A minibinder against a ChsH2 zinc ribbon protein

The starting design is a 68-residue minibinder that lays one strand alongside a strand of its target and rests its terminal helix on a nonpolar patch. The target is a ChsH2 rubredoxin-like zinc ribbon domain-containing protein from Actinomycetes. All structures and binding outcomes here are computed predictions, and none comes from an assay.

Target sequence: MTTTSSALAQCSVARGVQGLADEFREIAEAHKTPVAQRCDRCGAGFFPPLLGCRECGSPELSWVSCGVTGTVGTFVTVHTAEATPSMAIPRRLLDKVPYTSVYVVPDALPAVRLPALMLGAQQERLAVGARVRLHDADGRTVHASIADDDAKEGR

Starting design: LHRYDGEPDPDVTFNAPDDEPDAILLTEYPDDDDDDEYYVQRFRRDPETGKAVLVLRGPLADYLRLIN

Predicted structure:
């Protein structure tokens, strides 16, 4: 018996990829949490969104929360705001350089690689394997921040 | 959906685990209230320099058509 513990909504795959993209935006905005898919039949997690399970082919997919903790995998840091032929910097990030795009492996969905944004001096602490917290206060931008231990320092 | 055949960018660093693929997918987020479309950028690591090379950029829906 398989138990699904955190489904936010069922995916509406009948309307094709445009409907899937629209629904992803709507679910993320409504719940203000990082979102990915999970297959209702086999439990495999996915991001970016798919019309059917990559593992078993089922179209019965759910939107789920990625939770709030994870581990850094690949990350790409943009150090300058000047436009180059090989780099297109999003307009709203031009004044936030240096910034890092981080692939995060969520604890809740370890097969998923979730893109997130990291800003500020904490970028200097980034390394593969670093622990991060995920948040999405407006449902539009997933942010990652270096996870600090809330326990007080011992003597 | 724009495809790129560019050169590595010296101002963009790329760090990855030893056993992960050389590509990363980034989702750009909407810039203004009238445009709620996500954008995707895909990078690869240049094996000679270790720097990032942008390989594609476009609306999320266009990318989903490519992979579905």
């Amino acid at each position: 018996m398989t138990t699904t513990s955190s489904a936010l909504a069922q995916c509406s795959v009948a309307r094709g990829v445009q409907g899937l993209a629209d629904e992803f935006r709507e679910i993320a905005e409504a719940h203000k949490t990082p979102v990915a898919q999970r297959c209702d039949r086999c439990g495999a997690g996915f991001f970016p969104p798919l019309l059917g399970c990559r593992e078993c082919g089922s179209p019965e997919l759910s939107w789920v929360s990625c939770g709030v903790t994870g581990t850094v995998g690949t990350f790409v840091t943009v150090h300058t705001a000047e436009a180059t032929p090989s780099m297109a910097i999003p307009r709203r990030l031009l004044d936030k350089v240096p910034y890092t795009s981080v692939y995060v492996v969520p604890d809740a969905l370890p097969a998923v690689r979730l893109p997130a944004l990291m800003l500020g001096a904490q970028q200097e602490r980034l390394a593969v394997g670093a622990r991060v917290r995920l948040h999405d206060a407006d449902g539009r931008t997933v942010h990652a921040s270096i996870a600090d231990d809330d326990a007080k320092e011992g003597r | 959906l724009h495809r790129y055949d560019g050169e590595p960018d010296p101002d963009v660093t790329f760090n990855a685990p030893d056993d992960e693929p050389d590509a990363i997918l980034l989702t750009e987020y909407p810039d203004d209230d009238d445009d709620d479309e996500y954008y995707v950028q895909r990078f690869r690591r240049d094996p000679e320099t270790g720097k990032a090379v942008l390989v594609l950029r476009g609306p999320l829906a266009d990318y989903l058509r490519l992979i579905n």

Binder residues 11 to 15 pair with target residues 75 to 79, while the helix covers target V17, A21, F24 and P48 to L51. Replacements are always in the binder, and each trial is compared with the parent sequence, the best design up to that point.

The first trial combines T13N and T27Y. In the pairing strand, T13 bonds to target T77 and H79 and leans on the histidine; T27 has no steady partner. The binder is predicted to underperform the parent sequence. N13 keeps the hydrogen bonds but not the packing, and Y27 reaches target F47 and P115, where its ring may be too bulky.

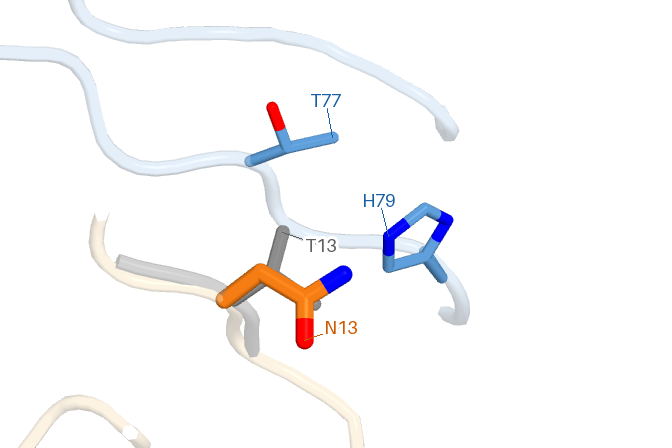
T13N beside target T77 and H79, with the old side chain gray, the new one orange and target residues blue. Here and below, any dashes link polar atoms that lie close in one sampled model; only those that persist from model to model count as bonds in the text.

T27V comes next, with N68Q at the terminus, where N68 touches target V17, L50 and L51 and bonds to the backbone of P49 and L51. The predicted effect on affinity is beneficial, and both replacements are carried forward. Q68 preserves those contacts, while V27 meets target F47 and P115. A compact nonpolar group plausibly suits that surface, although neither replacement is tested alone.

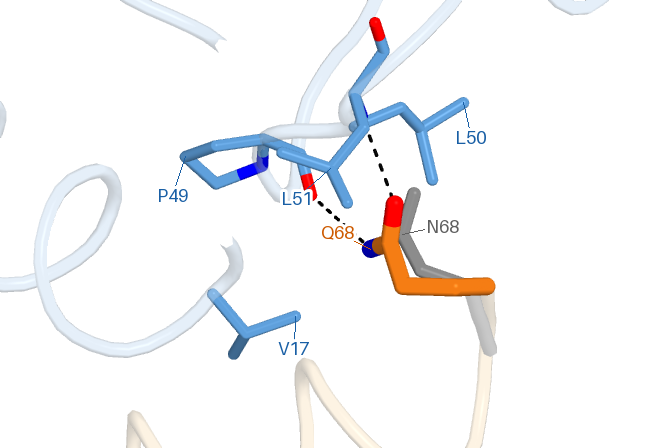
N68Q with target V17, P49, L50 and L51.

The binder is then changed by Y4F and Y63R, at tyrosines that only graze target M87 and P48, respectively. What follows for modelled binding is severe impairment. Neither new residue finds a steady partner, and the helix loses contacts with target Q18, A21 and F24. The tyrosines may support the binder's own fold.

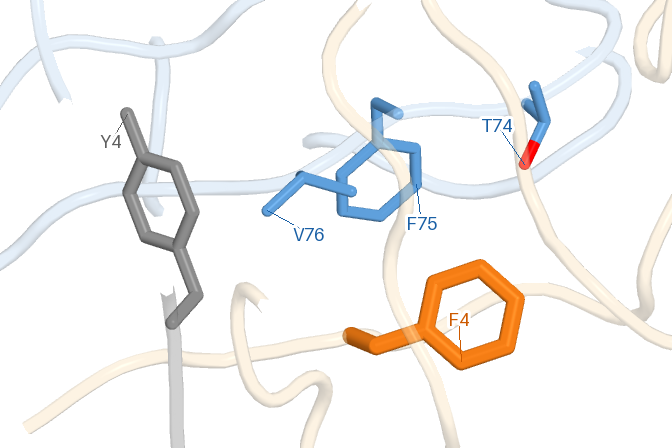
Y4F with target T74, F75 and V76, the old binder laid onto the new pose.

D36E lengthens a loop residue that brushes target R25 and R140, and R65P replaces a helix residue that touches target V17 and bonds to Q18. The variant shows greatly reduced predicted binding. E36 only skims R25, and P65 keeps V17 but loses the bond. Proline lacks an amide hydrogen and probably disturbs the helix.

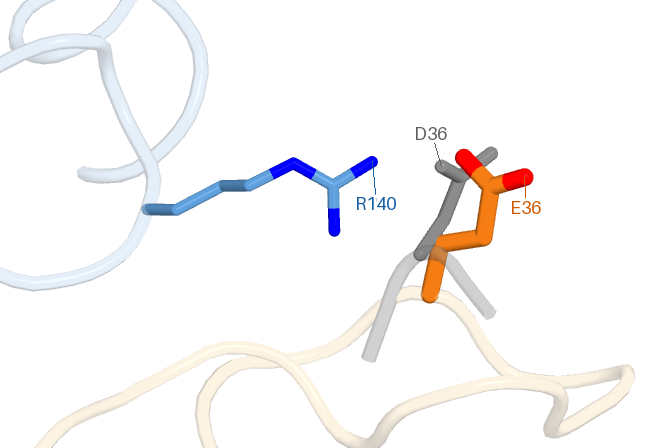
D36E near target R140.

Y38D, Q41E and L60F are assessed together. Y38 lies against target F24 and R25, Q41 bonds to the backbone of target A88, and L60 touches target F24. The binder is expected to underperform the parent sequence. D38 forms a salt bridge with R25 and F60 adds target P49, but these gains apparently cannot repay the lost tyrosine packing and A88 bond.

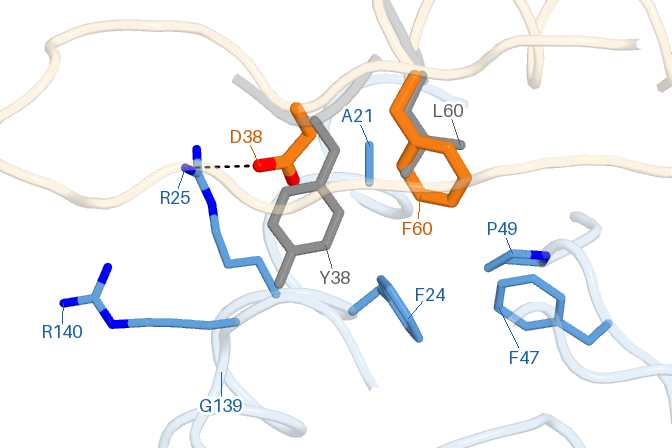
Y38D and L60F with target A21, F24, R25, F47, P49, G139 and R140.

L60F returns with E28L and D35P. L60 touches target F24, E28 touches target P90, and the backbone of D35 bonds to target R140. The computed effect on affinity is beneficial, and all three enter the parent sequence. L28 and F60 both meet F24, reaching target P115 and P49 respectively, and P35 keeps the bond. Binder L25 also settles onto target T74 to V76. Broader nonpolar burial is the likely reason.

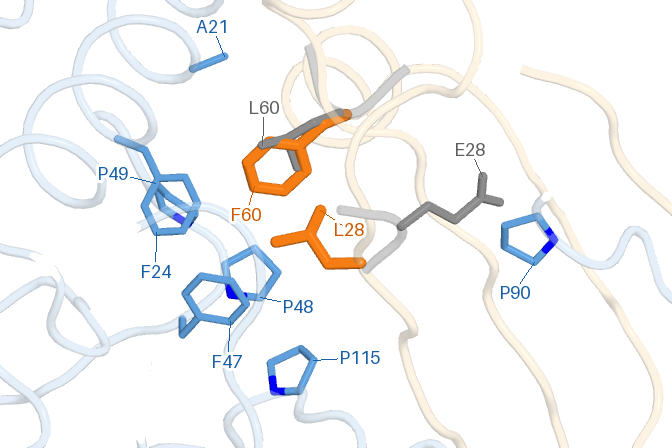
L60F and E28L among target A21, F24, F47, P48, P49, P90 and P115.

The pairing strand is changed by T13Y and N15I, where T13 bonds to target T77 and H79, and N15 to F75. No net effect on binding is predicted. I15 retains the backbone pairing, which needs no particular side chain. Y13 loses its bonds and binder D11 releases target H79 and T80, so the contacts do not explain the even result.

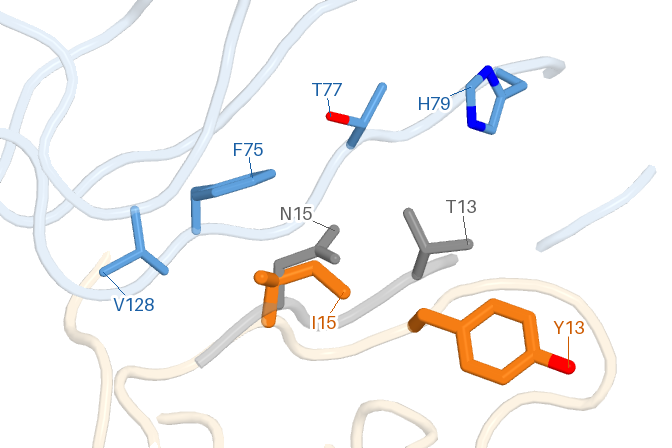
N15I and T13Y with target F75, T77, H79 and V128.

T13S trims the threonine resting on target H79, while I24L alters a loop residue in faint contact with target T74 and Y103. The variant shows essentially unchanged predicted binding. S13 keeps its bonds to target T77 and H79 without the packing, and L24 remains peripheral. The threonine methyl group appears dispensable.

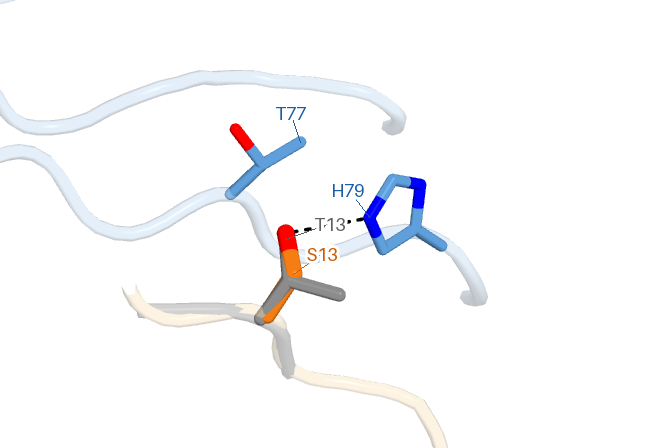
T13S beside target T77 and H79.

T13V, L28K and A61L are assessed next. T13 bonds to target H79, L28 sits against target F24 and P115, and A61 skims target V17, Q18 and A21. The binder is predicted to fall far below the parent sequence. V13 loses the H79 bond, L61 touches V17 and Q18, and K28 leaves its nonpolar partners. Since Y13 lost that bond without evident cost, the charge at 28 is the stronger suspect.

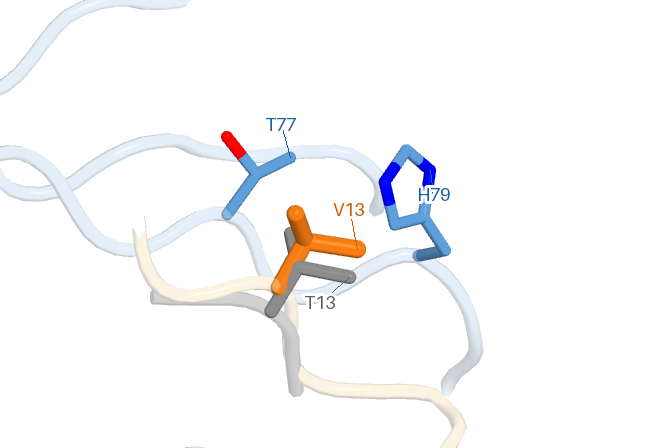
T13V beside target T77 and H79.

V27N and I67T introduce polar groups where V27 now touches target S101 and I67 touches target P48 and L50. The expected effect on affinity is beneficial, and both are retained. N27 gains a hydrogen bond to S101, while T67 gives up the packing and keeps a backbone bond to target R54. Binder D36 also forms a salt bridge with target R25. Better polar pairing may account for the gain.

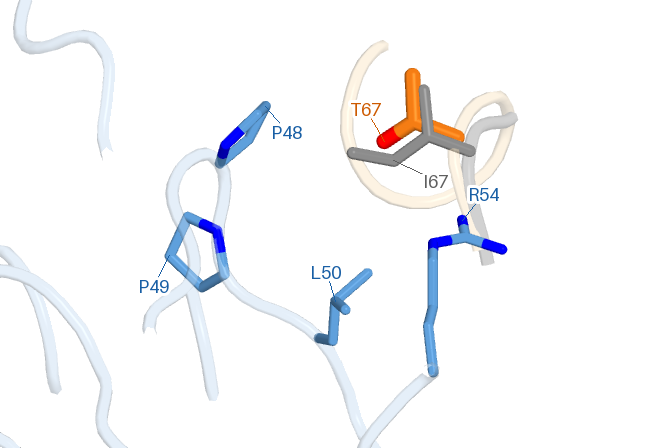
I67T with target P48, P49, L50 and R54.

The binder is changed by P17V, at a loop proline touching target V128, and L26I, at a strand residue bonded to and resting on target Y103. Impairment of binding is predicted. Both keep their partners and I26 adds target P115, though binder F60 loses target F47. The contacts explain little; a looser loop or awkward branching at 26 may be responsible.

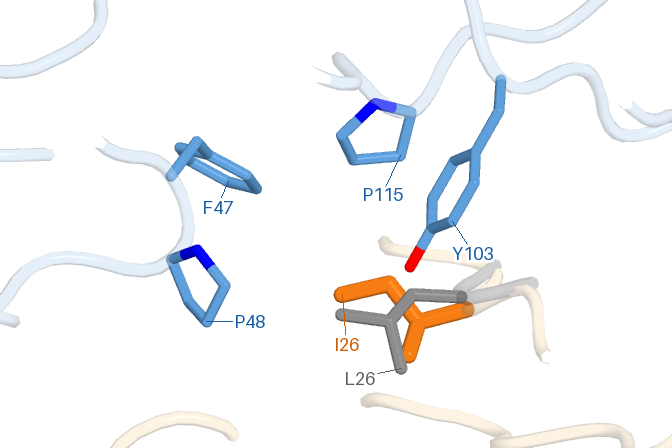
L26I with target F47, P48, Y103 and P115.

F60Q and A61G alter the helix, where F60 covers target F24, F47 and P49, and A61 lightly meets target V17, Q18 and A21. The variant shows drastically reduced predicted binding. It cannot be placed on the target with confidence, so its contacts are unknown. Glutamine probably suits the nonpolar patch poorly, and glycine may destabilize the helix.

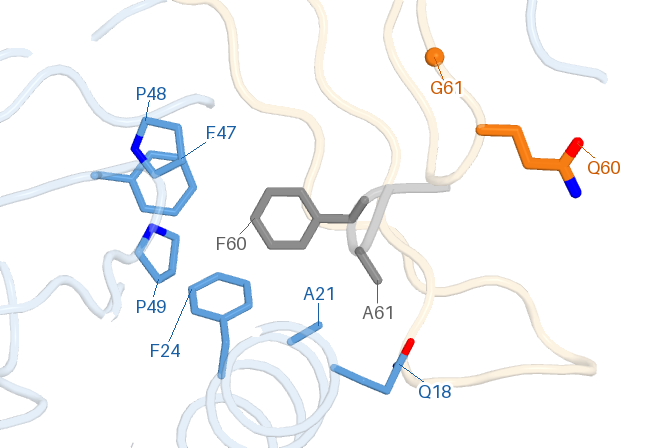
F60Q and A61G with target Q18, A21, F24, F47, P48 and P49, the variant laid onto the earlier design's pose.

P30R, D36T and V53F are assessed together. P30 touches target R92 and R140, D36 pairs with target R25, and V53 grazes target M87. The binder is expected to perform like the parent sequence. R30 forms a salt bridge with target E29 but lies near the like charge of R140; T36 keeps only a backbone bond to R25, and F53 stays marginal. Gains and losses may cancel.

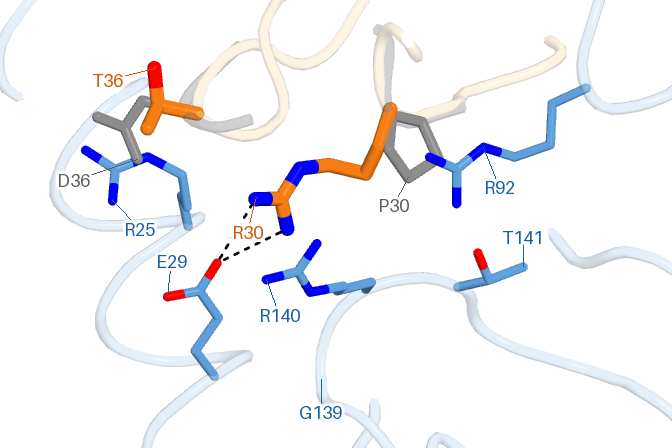
P30R and D36T with target R25, E29, R92, G139, R140 and T141.

L26Q replaces the leucine against target Y103, and D36S removes the acid paired with target R25. No effect on affinity is expected. Both keep their backbone bonds, while the Y103 packing and the salt bridge disappear. Binder Y29 gains contacts with target L93, S101 and L117, which may compensate.

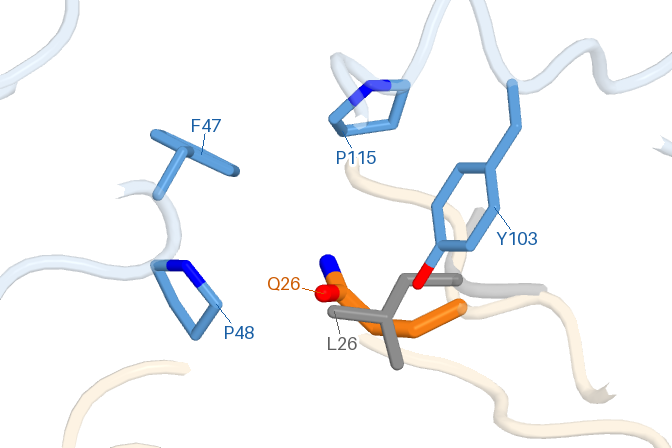
L26Q with target F47, P48, Y103 and P115.

The binder is changed by L28W, at the leucine touching target F24 and P115, and D36N, again at the partner of target R25. What follows for predicted binding is impairment. N36 still bonds to R25, and W28 spreads over target F24 and F47 to P49, but binder L25 and L26 lose packing. Other neutral residues at 36 were tolerated, so the large indole probably displaces its strand.

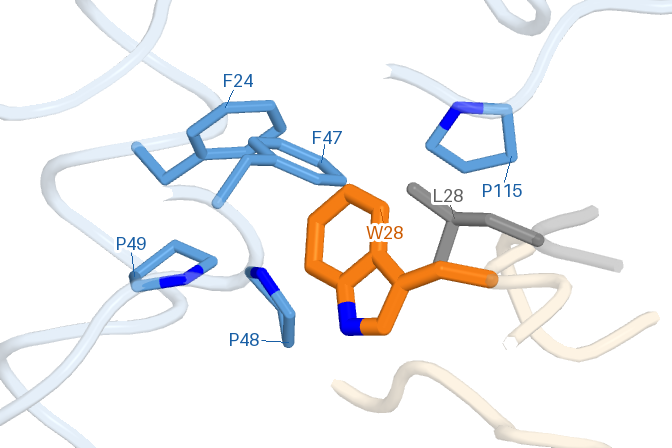
L28W among target F24, F47, P48, P49 and P115.

V53A shrinks a residue at the fringe of target M87, and L64F enlarges one lying against target V17, A21, P48 and P49. The variant shows about the same predicted binding. Both keep their partners, suggesting that the patch has room for a ring at 64 but gains nothing from it.

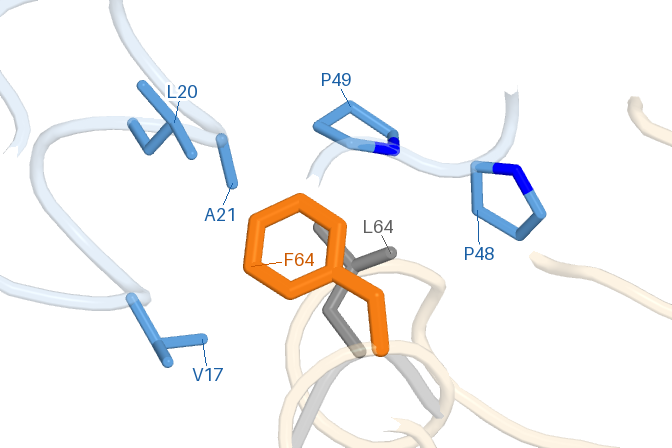
L64F with target V17, L20, A21, P48 and P49.

D9T, D32W and P35F are assessed in the loops. D9 touches target M87, D32 forms salt bridges with target R91 and R92, and the backbone of P35 bonds to target R140. The binder is predicted to underperform the parent sequence by a wide margin. T9 keeps M87, but neither aromatic residue finds a steady partner. Losing the charge pairing with the arginines is a likely cause.

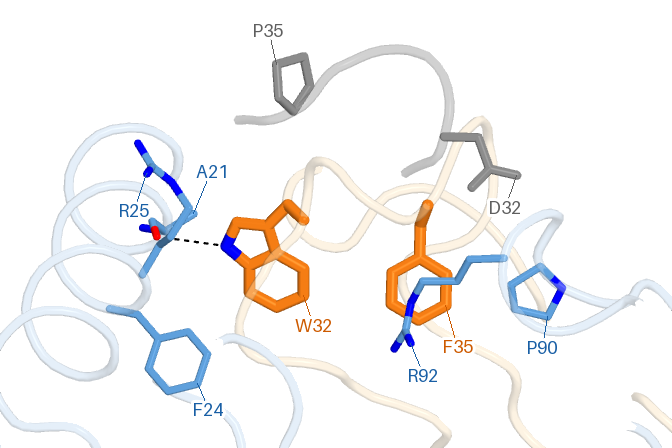
D32W and P35F with target A21, F24, R25, P90 and R92, the old binder laid onto the new pose.

F14D and F43I replace rings that share target V76, with F14 also touching target T74 and F43 target M87. The computed effect on affinity is strongly detrimental. D14 keeps only V76, I43 keeps only M87, and binder L25 loses some of its packing. A charge and a smaller side chain probably break up this nonpolar cluster.

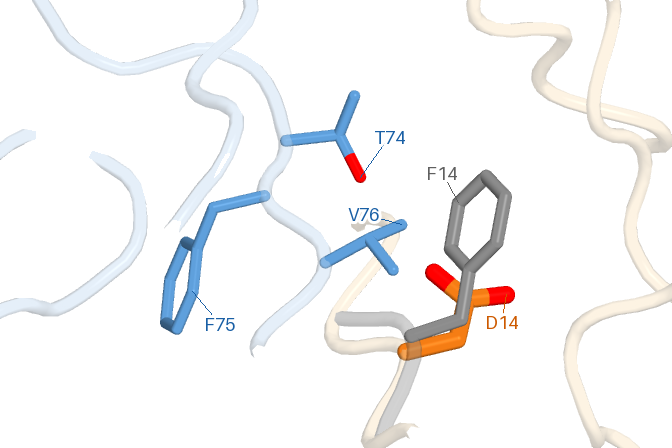
F14D beside target T74, F75 and V76.

The best design overall comes from the tenth trial and is predicted to bind far better than the start, with a confidently modelled interface. It carries V27N (originally threonine), E28L, D35P, L60F, I67T and N68Q.

Final design: LHRYDGEPDPDVTFNAPDDEPDAILLNLYPDDDDPDEYYVQRFRRDPETGKAVLVLRGPFADYLRLTQ

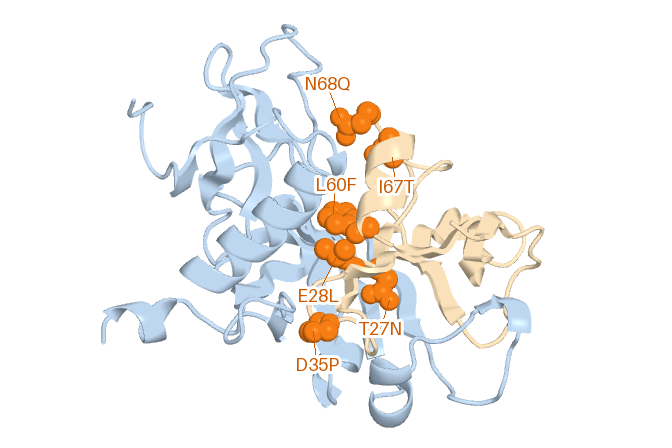
The whole final complex, with the target pale blue, the binder pale orange and side chains that differ from the start as orange spheres.

The predictions favor a binder that pairs its backbone with target F75 to H79 and covers the nonpolar surfaces nearby. Binder F14, L25 and F43 gather around target V76, while L28, Y38, F60 and L64 cover the region around target F24 and P49. Position 28 appears to suit a medium nonpolar side chain, 60 an aromatic ring, and 64 either leucine or phenylalanine. At the polar edges, the predictions favor asparagine at 27 for target S101 and an acid at 32 for target R91 and R92, whereas 13, 15, 36 and 53 allow some variety.

Because replacements came in groups, individual roles remain inferences. The predictions nonetheless argue against charges in the nonpolar clusters, large rings at 27, 28 or in the acidic loop, proline or glycine in the helix, and replacing Y4 and Y63 together, however little of the target they touch.